# Fitting a nanobody to an acidic patch on a rhodanese domain

This site on a rhodanese domain-containing protein posed a problem of charge and shape. Acidic side chains on a helix and nearby loops lay among leucines, exposed backbone and a few basic groups. Covering carboxylates strips away their water, so a binder had to offer polar partners in return.

The target sequence: MIPAIIVGTLAAAAAYTFTGDNLVSSKEAKKLIRSGKIKKVIDVRTITEYRAGHYRGAIHIPVSKINRKTTTELPKKGLLVYCNTGQRARFAAEKLEELGFEDVYYIAGHYSSLK

The starting nanobody: QVQLQESGGGLVQAGGSLRLSCAASGNTFSIRFEGWYRQAPGKERELVASISSDGRINYADSVKGRFTISRDNAKNTVYLQMNSLKPEDTAVYYCAAKLRRRGPYSDGLPSRNFYWGQGTQVTVSS

All structures and binding changes here were computed, and none was measured in a laboratory. Numbering runs sequentially along each chain, without an antibody scheme.

In the starting model, binder Arg32, Arg56 and Lys98, one from each binding loop (CDR1, CDR2 and CDR3), formed salt bridges to the target's Asp21, Glu97 and Glu98 cluster. The binder's framework lay against target Leu99 and Gly100. Each step edited the best design so far, called the parent.

## CDR3 and its neighbouring loops

Step 1 paired S52T with R101F, and this form was predicted to grip the target far less tightly. Binder Ser52 had only grazed target Glu98, whereas Arg101 had hydrogen-bonded to the backbone of target Gly20 and lain against Asp21. A phenyl ring cannot donate that bond, but the variant could not be placed reliably, and neither edit could be singled out.

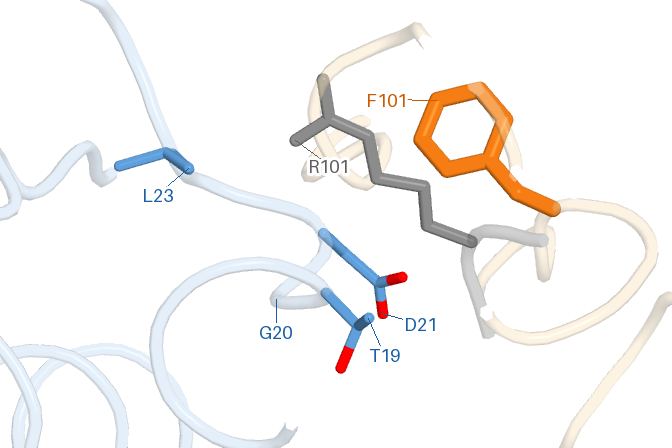
R101F laid onto the parent's pose near target Thr19, Gly20, Asp21 and Leu23, with the old side chain gray, the new one orange and target residues blue. Each close-up shows one of several predicted models, with close polar atoms joined by dashes; the text goes by what most predictions agree on, which may be fewer bonds.

In step 2, the G103A variant was predicted to keep roughly the same affinity. Neither glycine nor alanine at this CDR3 position made lasting contact with the target. Binder Asp107 picked up a hydrogen bond to target Ser25 without evident benefit, and the parent stayed.

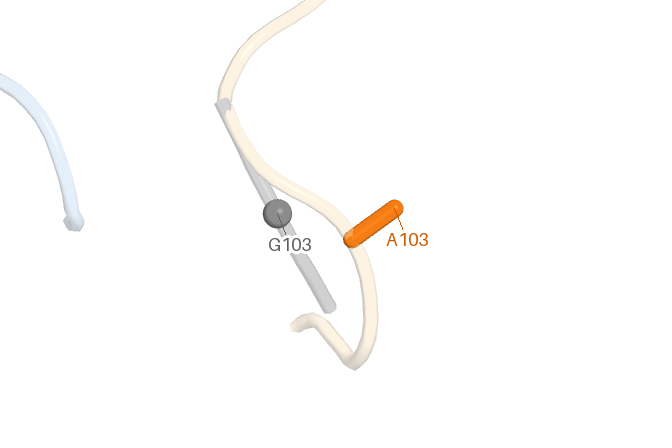
G103A, with the old binder laid onto the new pose and no target residue near enough to draw.

The binder bearing N58E, R102P and L109D, in step 3, fell far short of the parent in the prediction. Binder Asn58 had rested on target Leu99 and binder Leu109 on target Leu32, while Arg102 had no regular partner. New charges beside leucines, or a proline constraining CDR3, might have explained why no dependable pose emerged.

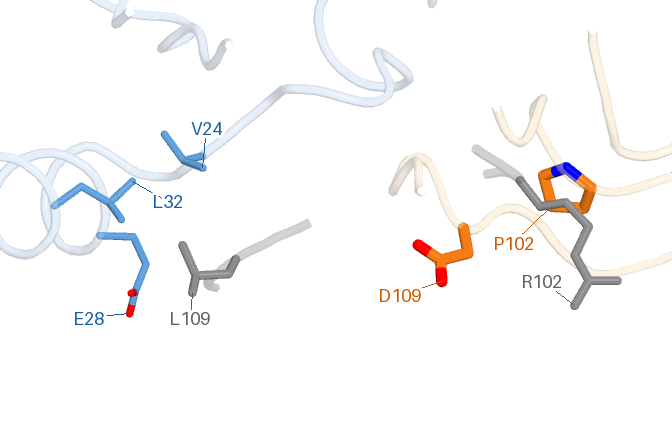
L109D and R102P laid onto the parent's pose, with target Val24, Glu28 and Leu32.

Step 4 combined E34M, R102S and D107E, giving a form expected to grip more tightly. None of the old residues had held a steady contact, and of the new ones only the longer Glu107 brushed the target, at Ser25. Elsewhere, binder Arg32 gained a salt bridge to target Glu98, and binder Leu109 settled against target Glu28. The benefit may therefore have been indirect. All three edits were carried forward.

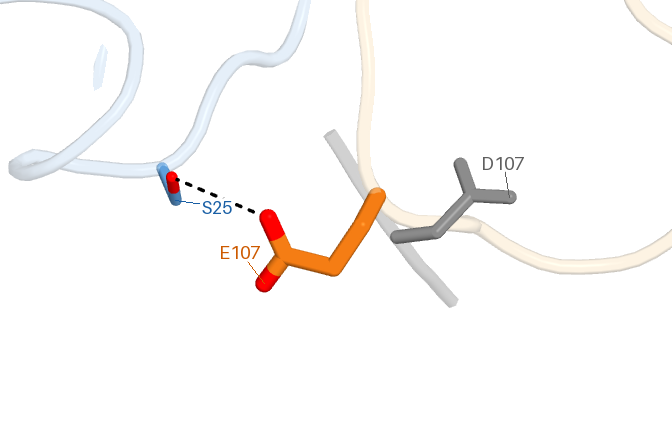
D107E beside target Ser25.

## CDR1 and CDR2 along the acidic helix

In step 5, the N58R variant suffered a large loss of predicted affinity. The compact CDR2 asparagine had sat against target Leu99, and with arginine the model found no convincing placement. Extra positive charge might seem suited to an acidic helix, but this spot probably lacked room for so long a side chain.

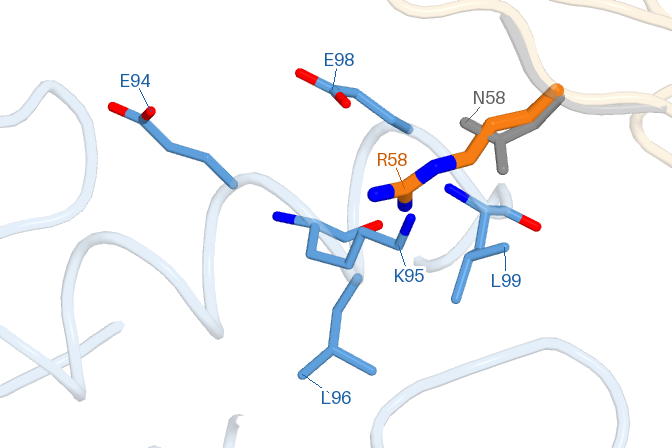
N58R laid onto the parent's pose, with target Glu94, Lys95, Leu96, Glu98 and Leu99.

Step 6 brought N58W, R100M and L109F, and this binder was computed to underperform the parent badly. Binder Asn58 had contacted target Leu99, Arg100 had skimmed target Asp21, and Leu109 had leaned on target Glu28 and Leu32. Bulky rings may have crowded the interface, though the pose was too uncertain to tell.

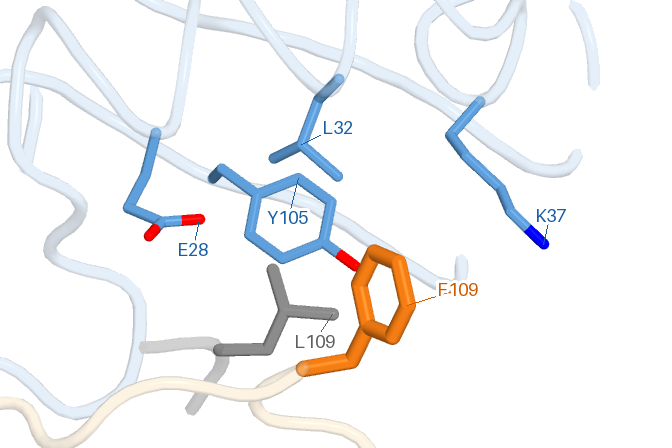
L109F among target Glu28, Leu32, Lys37 and Tyr105.

The F33L form, in step 7, was modelled as gripping more tightly and became the parent. In CDR1, leucine lay against target Glu97 and Glu98 just as phenylalanine had. Binder Asn58 now reached Glu98, while Arg32 lost its salt bridge to it. A smaller aliphatic group plausibly fitted the glutamates' carbon stems better than a rigid ring.

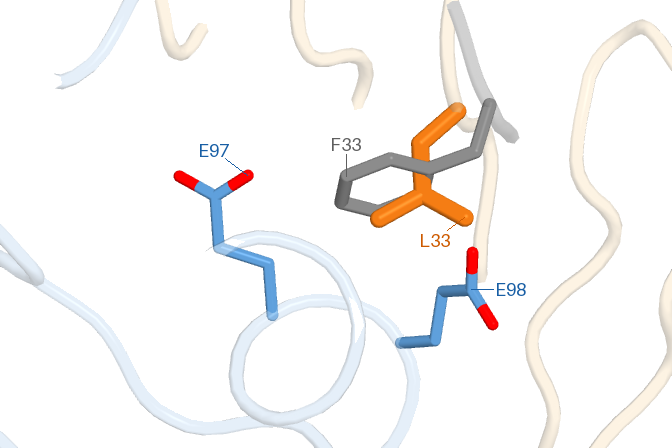
F33L against target Glu97 and Glu98.

In step 8, the variant with S52L, R56F and L99I was predicted to lose much of its affinity. Binder Ser52 and Leu99 had made only glancing contacts, with target Glu98 and Asp21 respectively, but binder Arg56 had formed a salt bridge with Glu98. No trustworthy pose remained. Surrounding that carboxylate with greasy groups while removing its partner was a likely cause.

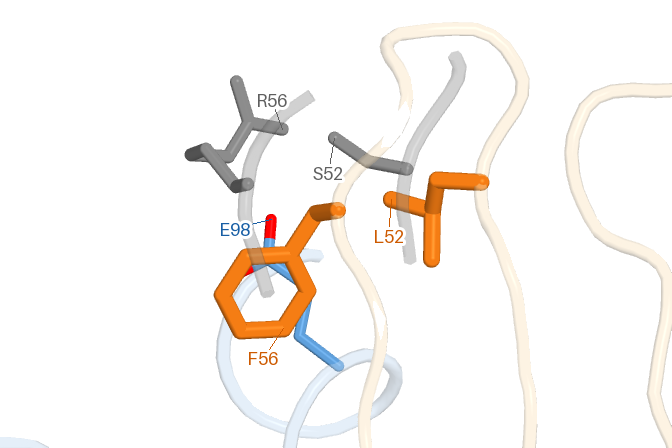
R56F and S52L around target Glu98.

The binder bearing R32K and Y59D, in step 9, greatly underperformed the parent in the calculation. Lys32 kept arginine's salt bridges to target Asp21 and Glu97 and added one to Glu94. Binder Asp59 preserved tyrosine's backbone hydrogen bond to target Arg68. These contacts did not explain the loss.

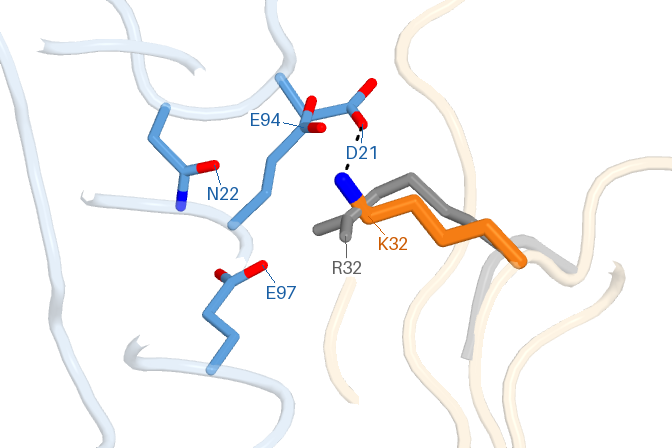
R32K among target Asp21, Asn22, Glu94 and Glu97.

## The flanks of the acidic patch

Step 10's L109D form was expected to grip about as tightly as the parent and was not kept. The CDR3 leucine's contact with target Leu32 gave way to a salt bridge with target Lys37 and a hydrogen bond with target Tyr105, while binder Arg32 slipped off target Glu94. Polar contacts apparently compensated for nonpolar ones, suggesting that L109D alone had not caused the drop in step 3.

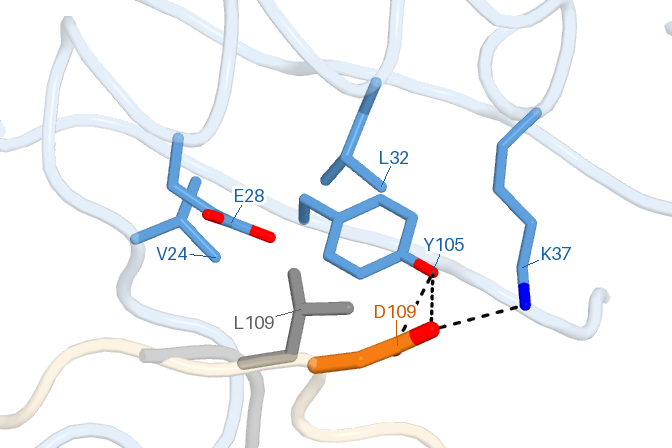
L109D with target Val24, Glu28, Leu32, Lys37 and Tyr105.

In step 11, the variant with L33F, N58E and S106T lost predicted affinity. Binder residue 58 traded its contact with target Glu98 for one with Leu99 and a salt bridge to Lys95. Phe33 kept leucine's partners, and position 106 stayed uninvolved. Binder Arg101 and Tyr105 lost contacts with target Leu23 and Val24, respectively. Undoing step 7 could have accounted for some of the decline.

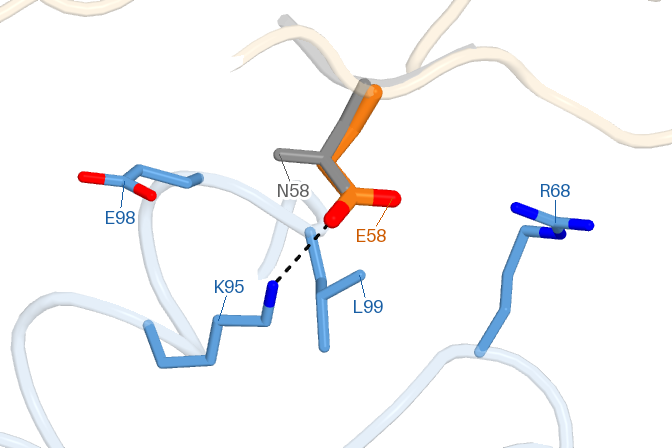
N58E near target Arg68, Lys95, Glu98 and Leu99.

Step 12 introduced N58F, L99S and P110T, a form predicted to grip far less tightly. Binder residue 58 shifted from target Glu98 to Arg68 and Leu99, and binder residue 99 still only grazed target Asp21. Binder Pro110 had nestled against target Val24 and Tyr105, where threonine made no lasting contact. Both the lost nonpolar packing and the added ring could have contributed.

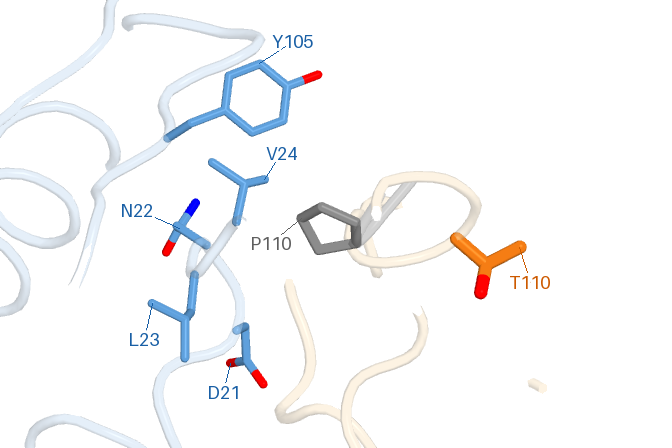
P110T with target Asp21, Asn22, Leu23, Val24 and Tyr105.

In step 13, computed affinity fell steeply for the variant with R32L, N58K and G108K. Leucine could not replace binder Arg32's salt bridges to target Asp21 and Glu97. Long lysines also displaced Asn58, which had rested on target Glu98, and Gly108, which had skimmed target Glu28. Without a reliable pose, the lost charge pairing was only one possible explanation.

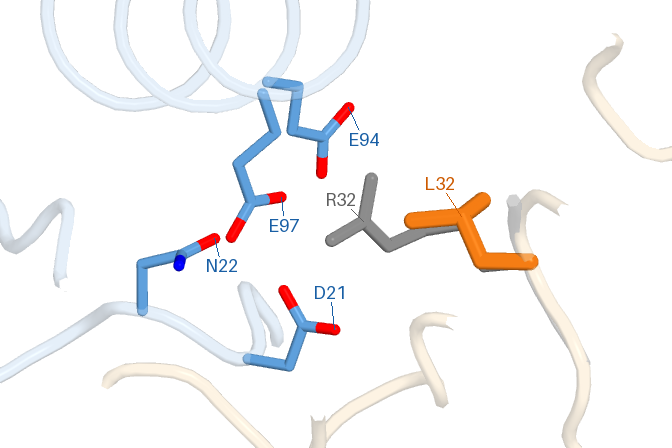
R32L laid onto the parent's pose, with target Asp21, Asn22, Glu94 and Glu97.

The binder bearing N58Y alone, in step 14, was predicted to underperform the parent by a wide margin. The ring lay on target Arg68 and Leu99 instead of Glu98, and binder Tyr59 lost its backbone hydrogen bond to Arg68, although binder Lys98 gained packing on target Glu97. Together with step 5, this suggested that bulk at position 58 disturbed the fit, charged or not.

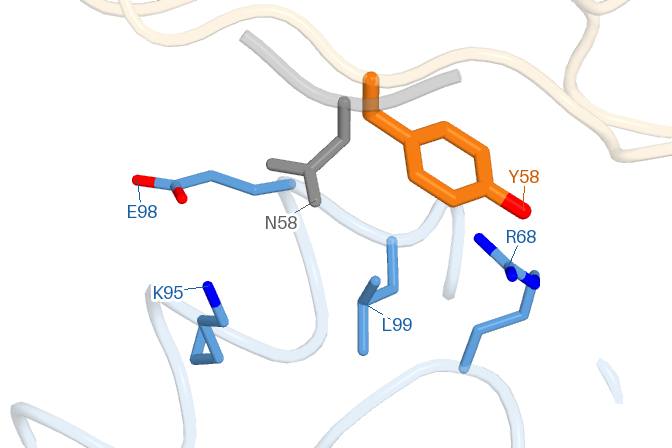
N58Y near target Arg68, Lys95, Glu98 and Leu99.

## CDR3 between target Asp21 and Glu94

Step 15's form, with L33F, R100W and S106T, was modelled as gripping less tightly. Binder Arg100 had brushed target Asp21, whereas tryptophan lay against Glu94. Phe33 still met target Glu97 and Glu98, Thr106 found no steady partner, and binder Asn58 left Glu98. As in step 11, the restored phenylalanine was a suspect, so tryptophan's own effect was unclear.

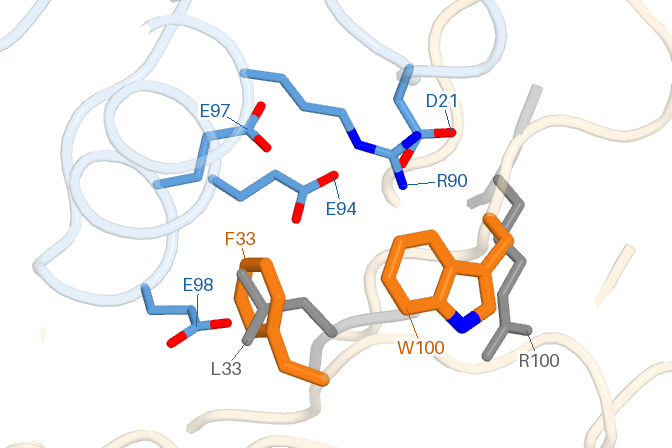
L33F and R100W with target Asp21, Arg90, Glu94, Glu97 and Glu98.

In step 16, the variant with R100W and R101F gained predicted affinity and was kept. Trp100 lightly touched target Thr19, Gly20, Arg90 and Glu94 as well as Asp21. Phe101 gave up arginine's hydrogen bonds to the backbone of target Gly20 and Leu23, and merely skimmed Thr19 and Asp21. Binder Lys98 gained a salt bridge to Asp21, Arg32 switched one from Asp21 to Glu94, and Asn58 lost contact with Glu98. The rings may have helped by rearranging these charge pairs, but neither was tested alone.

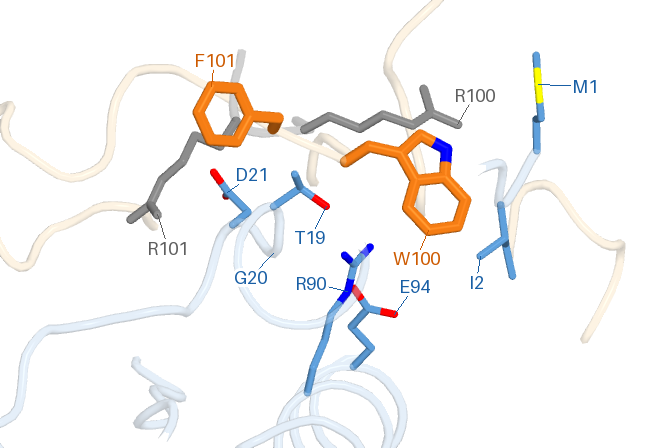
R101F and R100W with target residues including Thr19, Gly20, Asp21, Arg90 and Glu94.

## The interface as a whole

The best design carried F33L, E34M, R100W, R101F, R102S and D107E. It was predicted to bind far better than the starting nanobody, with a confidently modelled interface.

Its sequence: QVQLQESGGGLVQAGGSLRLSCAASGNTFSIRLMGWYRQAPGKERELVASISSDGRINYADSVKGRFTISRDNAKNTVYLQMNSLKPEDTAVYYCAAKLWFSGPYSEGLPSRNFYWGQGTQVTVSS

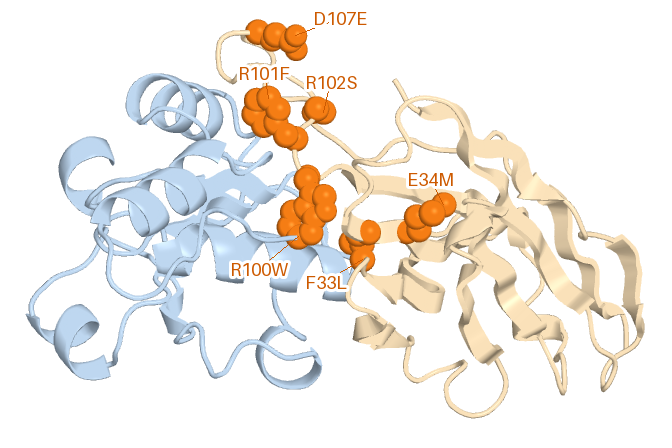
The final complex, with the target pale blue, the binder pale orange and side chains that differ from the start as orange spheres.

The predictions favored basic side chains placed directly against the target's acids. In the final model, binder Arg32 paired with target Glu94 and Glu97, Lys98 with Asp21 and Glu97, Arg56 with Glu98, and Arg45 with Glu102. Binder Ser102 hydrogen-bonded to target Asp21, and binder Asp61 met target Arg68. Framework Tyr37 and Leu47 supplied packing over the target's Leu99 and Gly100 stretch.

Around that core, the predictions preferred leucine to phenylalanine at binder position 33, a compact asparagine at 58, and an aromatic pair over arginines at 100 and 101. Position 109 accepted either leucine or aspartate. The clearest thing to avoid was a large side chain at 58. Replacing binder Arg32, Ser52, Arg56 or Pro110 also looked risky, although that evidence came only from combined edits.